The starting design was a 94-residue minibinder set against a peptidyl-prolyl cis-trans isomerase from Bacteroidales, which it met mainly with three strands and a helix. All structures and binding outcomes here are computed predictions, with no experiment behind them.

Target sequence: MPQVDNTYKLRNQEFLQEYAQKPGVKIMFNGVMYREISKGNGPKPSPKSFVTVHYVGKLINGKVFDQTQKGRPATFRLNELITGWITSLREMPCGSRWEIVIPYNLGYGSRPSGPIKAFSTLIFDITLLDVR

Starting binder sequence: GVVITFKPVLAKEKGIVVFFIFLDVPGLKEEEVKKLAEELIRQLKENLKKNGLPPFSDEEIEEIKEKMIPLLREAVELGWDIVPIAVIYKLPKQ

The predicted pose of the binder on its target:
């Protein structure tokens, strides 16, 4: 089992501070941040919506921990996902592609979750294909 | 105990300072939320002064409180140990 590493926790927090400085980054009050790679003009999801997405999720070291395969998007009920997805996708017009950075408390928290170490900042590239 | 850490970040091209506030609040209780929000506002005001920045307007403070209190309540409900908050301060032109 991976050990909690205070240096790793600090590095994940520092990533948030560095990301906030990047051009085009928008910052939510709870610390979720995003950059609009492309804009959609469709409806925004509600928490009870089903969202169909392509996504790639990675850690601050660039390692991919989860992704959809090309041509095979995933459909989820939004309110069953991590809080960082719920709060970000509610602002996301259908058809958009965003890079979304999620502080660990709004992701998988202070405990390891599969390949995700405790205190991991999550970086998602999400394309929102459909909202129902 | 509660630990409050402020990390101001200048985003020069955006014309803003982002005040990241990292709250270590294990065991935060509902009855403590309003008092914590007021203490955060007090420390935020001190941080602005420390960085040589004009104060937020009363309207801006009220908007910050309106966002802060629900977030702290969510932390109570979900048992979060650490709560990040990002307060945006818009720099004056020049």
């Amino acid at each position: 089992m991976p050990q909690v590493d205070n240096t790793y926790k600090l590095r994940n927090q520092e990533f948030l501070q560095e990301y906030a400085q990047k051009p085009g980054v928008k910052i939510m009050f709870n610390g979720v941040m995003y950059r609009e790679i492309s804009k959609g003009n469709g409806p925004k999801p509600s928490p009870k919506s089903f969202v169909t997405v392509h996504y790639v999720g990675k850690l601050i070291n660039g390692k991919v921990f989860d992704q959809t395969q090309k041509g095979r998007p995933a459909t989820f009920r939004l309110n069953e996902l991590i809080t960082g997805w719920i709060t970000s996708l509610r602002e996301m017009p259908c058809g958009s592609r965003w890079e979304i950075v999620i502080p660990y408390n709004l992701g998988y928290g202070s405990r390891p979750s599969g390949p995700i170490k405790a205190f991991s900042t999550l970086i998602f590239d999400i394309t929102l294909l459909d909202v129902r | 105990g509660v630990v409050i850490t402020f990390k101001p970040v200048l985003a020069k091209e955006k014309g803003i300072v982002v005040f990241f506030i990292f709250l270590d609040v294990p065991g935060l209780k509902e009855e403590e939320v309003k008092k914590l929000a007021e203490e955060l506002i007090r420390q935020l005001k001190e941080n602005l002064k420390k960085n040589g920045l004009p104060p937020f307007s009363d309207e801006e403070i009220e908007e910050i409180k309106e966002k802060m209190i629900p977030l702290l309540r969510e932390a109570v409900e979900l048992g979060w140990d650490i709560v990040p908050i990002a307060v945006i301060y818009k720099l004056p032109k020049q």

The binder gathered closely around the target's loop residue F29. I64, K67, M68 and L71 from its second helix and I85 and V87 from its third strand lay against that phenylalanine, while A86 formed a backbone-to-backbone hydrogen bond with it. The binder's first two strands covered a helical face of the target, with K7 and V9 at target Q17, F22 at Q13, and F20 across Q17, A20 and the nearby strand residue M33. Binder K14 hydrogen-bonded to the backbone of target K22, and binder W80, I82 and P84 ran along the target's stretch from P103 to L106.

Trial 1 made I82S in the binder's third strand, and predicted binding was far stronger. The isoleucine had rested against target Y104 and made a backbone hydrogen bond to N105. Serine gave up the contact with the tyrosine but still hydrogen-bonded to N105. A plausible reading is that this site had little room, so that a small side chain fitted better than a bulky branched one. This variant became the baseline, the best design so far and the one on which the next mutation was made.

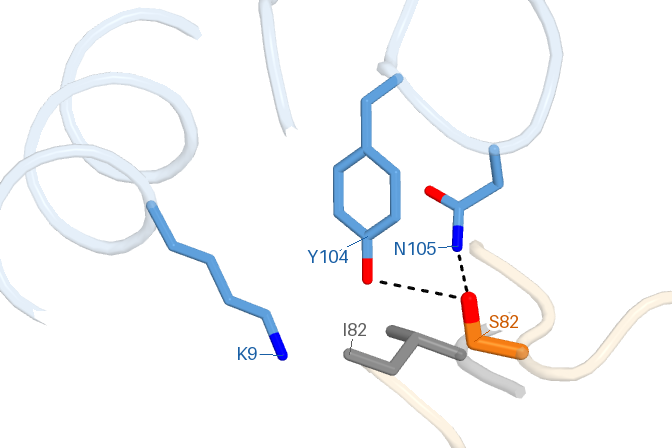
I82S is shown with the old side chain in gray, the new one in orange, and target K9, Y104 and N105 in blue. Dashes in these pictures mark polar contacts in a single prediction; the discussion ignores those that don't recur across predictions.

In trial 2, the P84R variant was predicted to bind far worse. Proline, also in the third strand, had sat against target P103, N105 and L106. Arginine kept N105 and reached Y104 with a hydrogen bond, but left P103 and L106. Elsewhere, binder F20 lost target L16 and M33, and binder F22 lost L16. The long, charged side chain probably disturbed more nonpolar packing than its hydrogen bond could repay, and it was dropped.

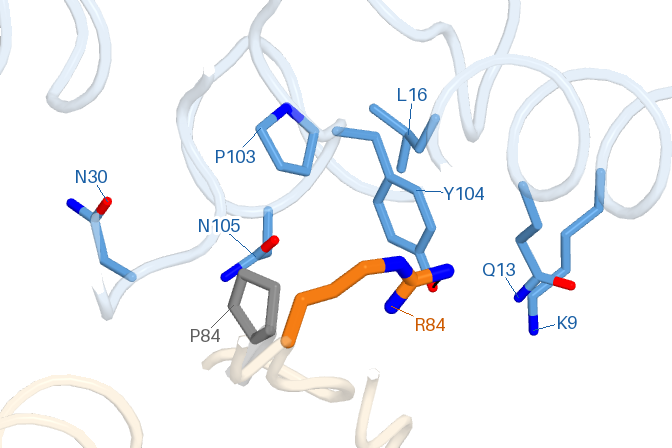
P84R is shown among target K9, Q13, L16, N30, P103, Y104 and N105.

Trial 3 introduced F22V in the second strand, which made predicted binding much weaker. The phenylalanine had reached Q13 and L16 on the target helix, whereas valine held no consistent contact with the target. Binder F20 also slipped off target L16, and binder P84 off P103. Valine suits strands well, but here it seemed too short to span the gap to the target. The baseline kept F22.

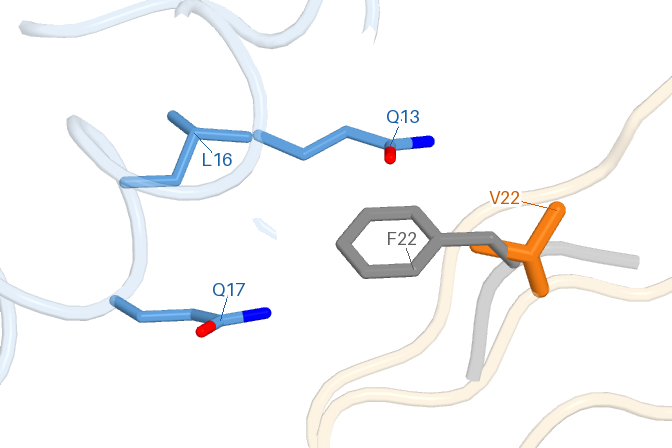
F22V appears beside target Q13, L16 and Q17.

With W80R, in trial 4, the design was predicted to bind better. This binder loop position had laid its tryptophan against target T83 and L106. Arginine replaced that packing with hydrogen bonds to T83 and the backbone of N105, and binder K14 gained a hydrogen bond to the backbone of target V25. Arginine carries its donors at the end of a flexible chain, which may have suited the hydroxyl and carbonyl oxygens available here. The baseline became I82S+W80R.

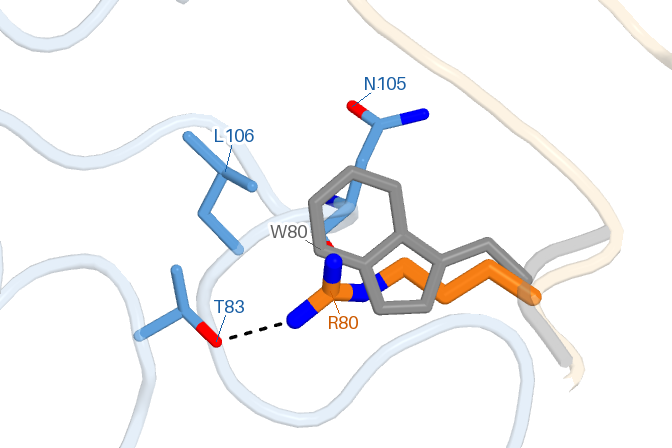
W80R is drawn with target T83, N105 and L106.

Trial 5 tested A11S in the first strand, and predicted binding was weaker. Alanine and serine both merely grazed target A20 and Q21. The differences lay nearby, where binder E13 gained contact with target P23 and binder K14 lost its hydrogen bond to the V25 backbone. That suggested a shift in the neighbouring loop, although the contacts gave no clear cause for the decline. Alanine stayed.

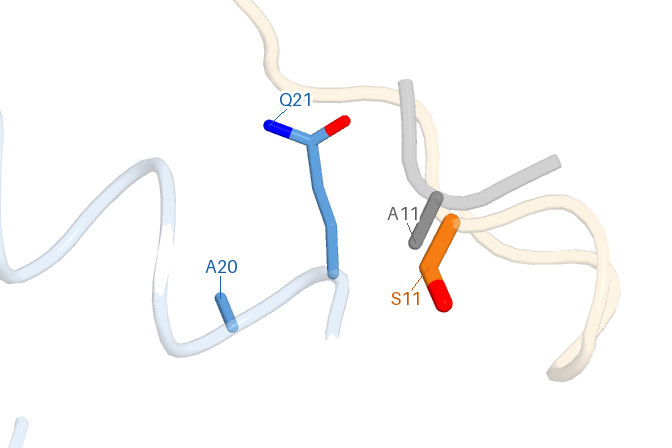
A11S is shown next to target A20 and Q21.

Trial 6 placed K67Y in the second helix, and the variant was predicted to bind far worse. Lysine had been part of the enclosure around target F29, where the nonpolar stem of its side chain could serve as a packing surface. The tyrosine variant could not be placed reliably on the target, so its contacts were unknown. A rigid ring may have crowded the space around F29, but that remained a guess. The mutation was not kept.

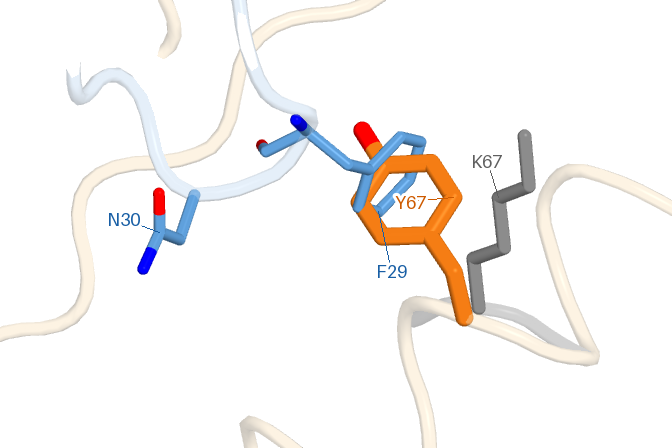
K67Y is shown near target F29 and N30, with the variant laid onto the earlier design's pose.

V2P, in trial 7, left predicted binding about the same. Neither valine nor proline made lasting contact with the target from this loop at the binder's N-terminus. Proline restricts the backbone, but that apparently mattered little away from the interface. The baseline was unchanged.

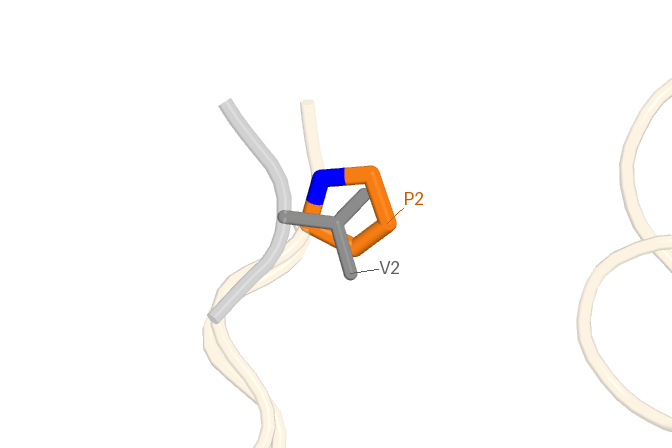
V2P is shown alone, with no target residue close enough to be drawn.

Trial 8 tried R80I, and predicted binding was far weaker. Isoleucine could not replace arginine's hydrogen bonds to target T83 and the N105 backbone, and it only brushed N105. The losses spread, since binder S82 gave up its hydrogen bond to N105, P84 its contact with target L106, and K14 its bond to the backbone of target V25. In this version of the binder, arginine seemed to help hold the neighbouring strand against the target, and it was retained.

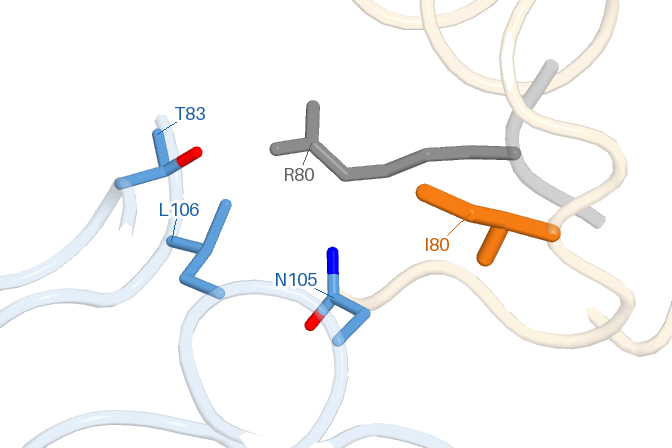
R80I appears with target T83, N105 and L106.

In trial 9, F20Q gave a design that was predicted to bind much worse. From the second strand, phenylalanine had covered target L16, Q17, A20 and M33. Glutamine still met L16 and Q17 but no longer reached A20 or M33, and binder R80 lost its hydrogen bond to the backbone of target N105. Leucine, alanine and methionine make a nonpolar patch, which a broad aromatic ring presumably covered far better than a polar amide could. F20 remained in the baseline.

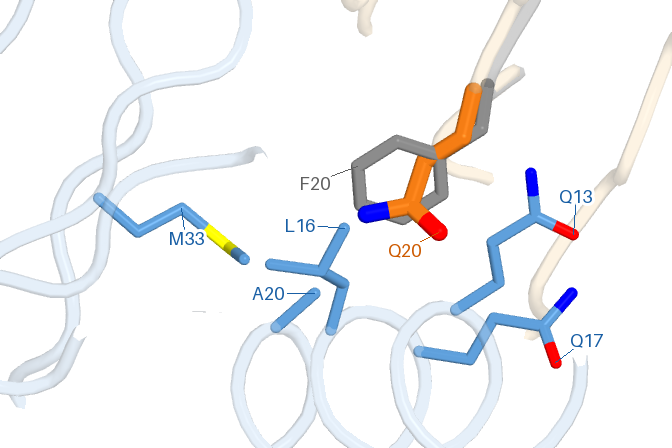
F20Q is drawn against target Q13, L16, Q17, A20 and M33.

Trial 10 made F22M, with essentially no change in predicted binding. Methionine left the phenylalanine's partners, target Q13 and L16, and settled against N105 instead. As with F22V, binder F20 lost target L16 and binder P84 lost P103, so those losses alone could not explain valine's result. The comparison suggested that position 22 needed a side chain long enough to reach the target, though not necessarily an aromatic one. With no gain, the baseline kept phenylalanine.

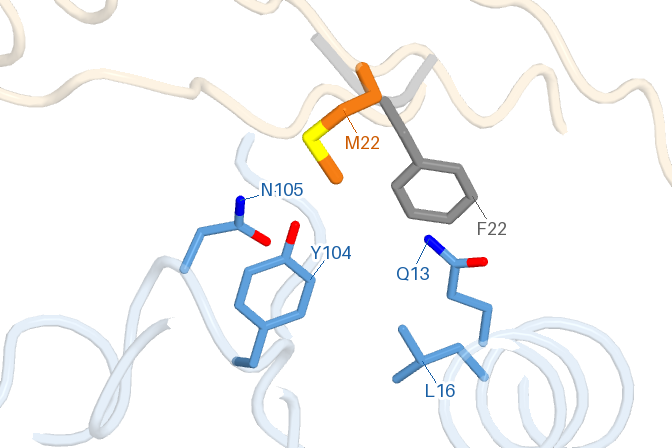
F22M is shown with target Q13, L16, Y104 and N105.

The I88V variant of trial 11 was predicted to bind about as well as the baseline. Isoleucine, in the third strand, had only skimmed target I27, while the smaller valine made firmer contact with it. Both residues are nonpolar and branched at the beta carbon, and the exchange was probably too conservative to matter. It was not carried forward.

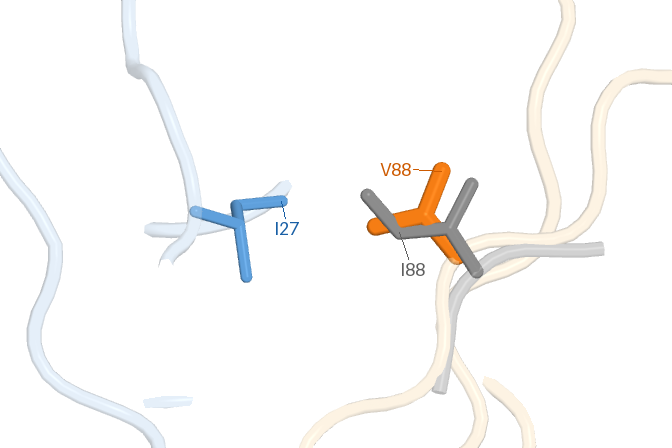
I88V appears beside target I27.

Trial 12 introduced S82Q, and predicted binding became far weaker. Serine had hydrogen-bonded to target N105, and glutamine bonded to Y104 as well as N105, so the contacts alone did not explain the result. Together with trial 1, it pointed to size, since both a larger nonpolar residue and a larger polar one fared much worse than serine. An added hydrogen bond need not help if the side chain that makes it is hard to accommodate. Serine stayed.

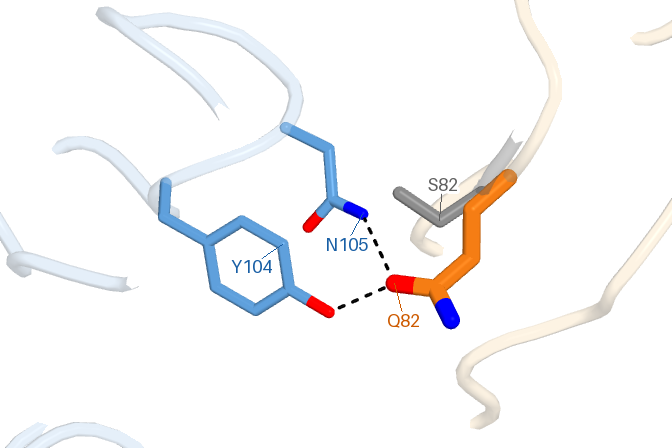
S82Q is drawn with target Y104 and N105.

In trial 13, K7Y made no appreciable difference to predicted binding. Lysine and tyrosine each leaned on target Q17 from the first strand. That contact apparently required neither a positive charge nor a ring, and the baseline kept its lysine.

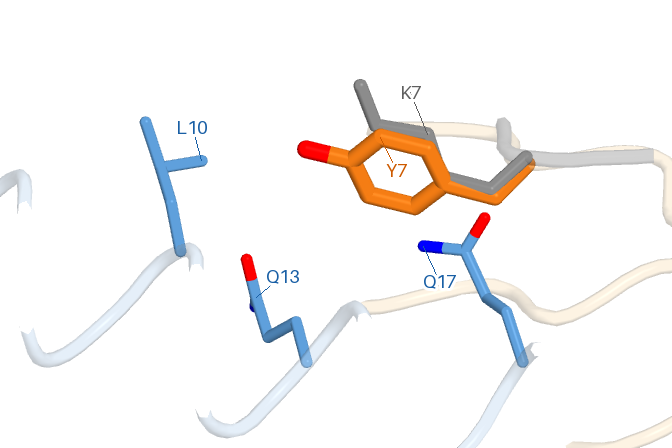
K7Y is shown near target L10, Q13 and Q17.

Trial 14 tested P84I, and the variant was predicted to bind better. Proline had contacted target P103, N105 and L106, whereas isoleucine lay against P103, Y104 and N105. Binder D81 gained a hydrogen bond to target S110 and binder I88 closed onto target I27, while the hydrogen bonds from binder S82 to N105 and from K14 to the V25 backbone disappeared. Isoleucine favors strand geometry and offers a compact nonpolar surface, which may have seated the third strand better against the target's proline and tyrosine rings. The baseline became I82S+W80R+P84I.

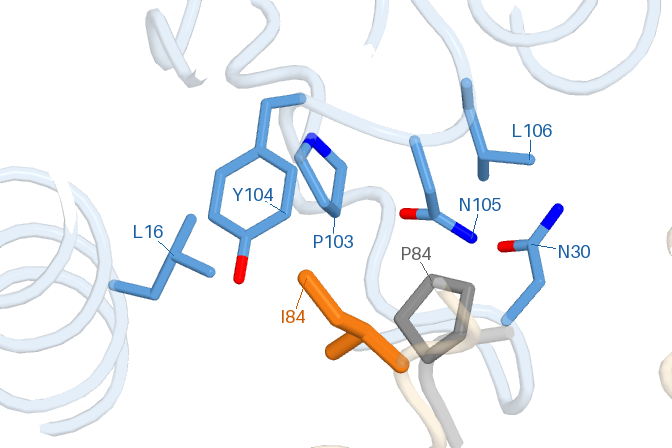
P84I appears among target L16, N30, P103, Y104, N105 and L106.

With L10V, in trial 15, predicted binding held roughly steady. Both leucine and valine had only marginal contact with target Q21, so shortening this first-strand residue altered little at the interface. The mutation was set aside.

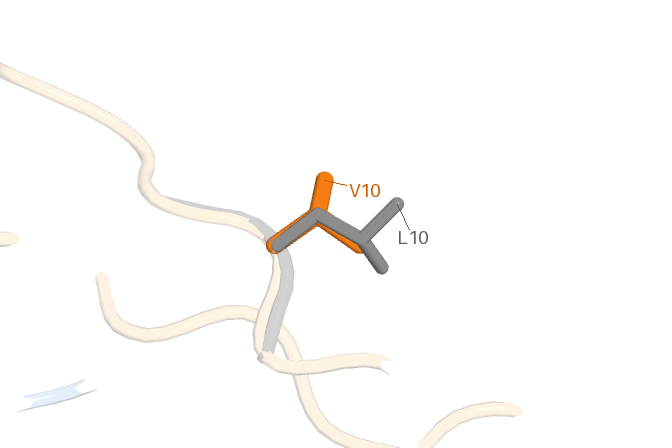
L10V is shown with no target residue near enough to be drawn.

Trial 16 made R80L, and the design was predicted to bind about as well as before. Arginine had rested against target N105 and hydrogen-bonded to its backbone and to T83, while leucine kept only a glancing contact with N105. Isoleucine had lost the same bonds in trial 8 at great cost, so the bonds were not indispensable in every setting. Perhaps I84 had made the binder less reliant on them, or perhaps the loop tolerated leucine better than beta-branched isoleucine. Because both the residue and the baseline differed, these explanations could not be separated. R80 was kept.

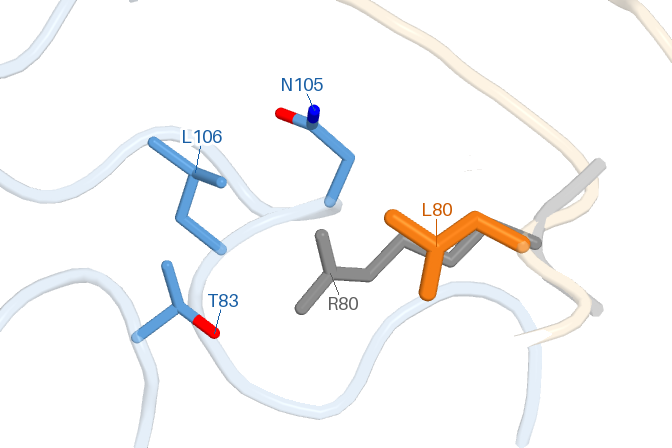
R80L is drawn beside target T83, N105 and L106.

In trial 17, S82K led to weaker predicted binding. In this baseline, serine sat just at the edge of contact with target Y104, N105 and F119. Lysine pressed against Y104 and F119 but brought its positive charge close to that of target K9, and binder I88 lost its contact with target I27. Charge repulsion and added bulk were both likely contributors, and the baseline retained serine.

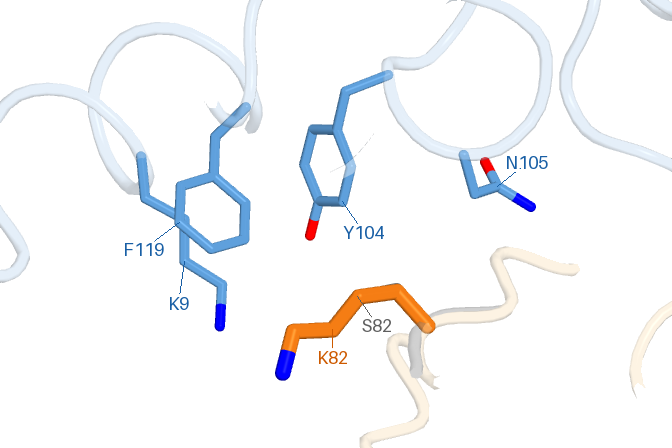
S82K is shown with target K9, Y104, N105 and F119.

Trial 18 tried S82A, and predicted binding was about unchanged. Alanine lightly touched target Y104 and N105, much as serine had, though it no longer brushed F119. The serine hydroxyl was therefore dispensable, at least with I84 in place. Small size was the simplest explanation for this position, as it separated serine and alanine from isoleucine, glutamine and lysine. The baseline stayed as it was.

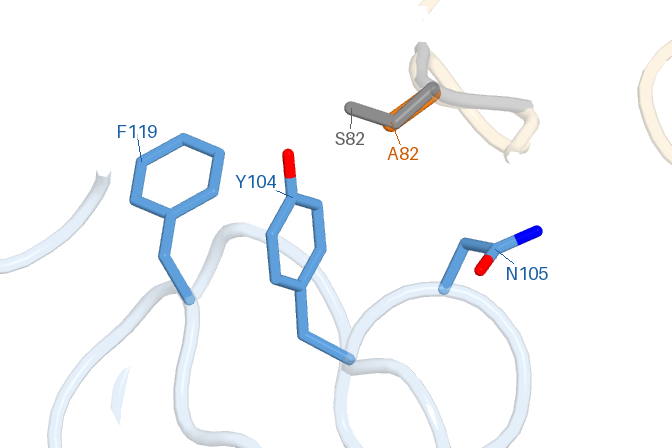
S82A appears next to target Y104, N105 and F119.

The I84W variant of trial 19 was predicted to bind far worse. Tryptophan kept the isoleucine's contacts with target P103, Y104 and N105 and extended to Q13 and L16, while binder F20 lost its own contact with L16. The large ring may have intruded on space used by the binder's second strand, touching more of the target at the expense of the overall fit. Like arginine before it, tryptophan seemed too big for this position, and it was rejected.

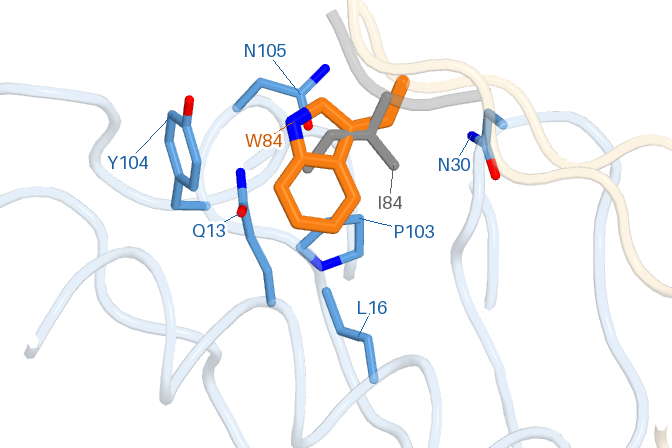
I84W is drawn among target Q13, L16, N30, P103, Y104 and N105.

The best design overall was I82S+W80R+P84I, which was predicted to bind far better than the starting design and had a confidently modelled interface. Its mutations all lay in one short segment facing the target around N105. It preserved the enclosure of target F29 and also showed a salt bridge between binder D24 and target K9.

Final binder sequence: GVVITFKPVLAKEKGIVVFFIFLDVPGLKEEEVKKLAEELIRQLKENLKKNGLPPFSDEEIEEIKEKMIPLLREAVELGRDSVIIAVIYKLPKQ

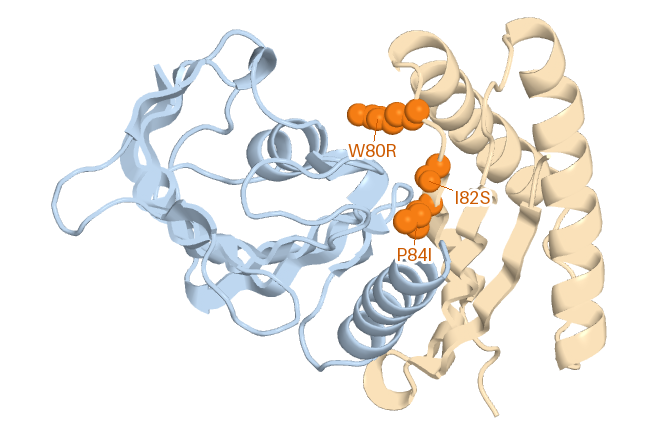
The whole final complex is shown with the target in pale blue, the binder in pale orange, and the side chains that differ from the start as orange spheres.

Taken together, the predictions favored a binder that wrapped target F29 with I64, K67, M68, L71, I85 and V87 and paired with its backbone through A86. Of that group only K67 was varied, and tyrosine there was strongly disfavored. Against the target helix, they favored phenylalanine at binder position 20 to cover L16, A20 and M33, and a long nonpolar residue, phenylalanine or methionine, at position 22. Along target P103 to N105, they favored a small residue such as serine or alanine at binder position 82 and a medium-sized nonpolar one, isoleucine, at 84. Arginine served well at 80, although leucine matched it once I84 was present. Binder positions 2, 7, 10 and 88 tolerated the substitutions tried without benefit. The changes to avoid, as far as predicted binding went, were a polar residue at 20, a short one at 22, serine at 11, tyrosine at 67, isoleucine at 80 alongside P84, bulk or positive charge at 82, and side chains as large as arginine or tryptophan at 84.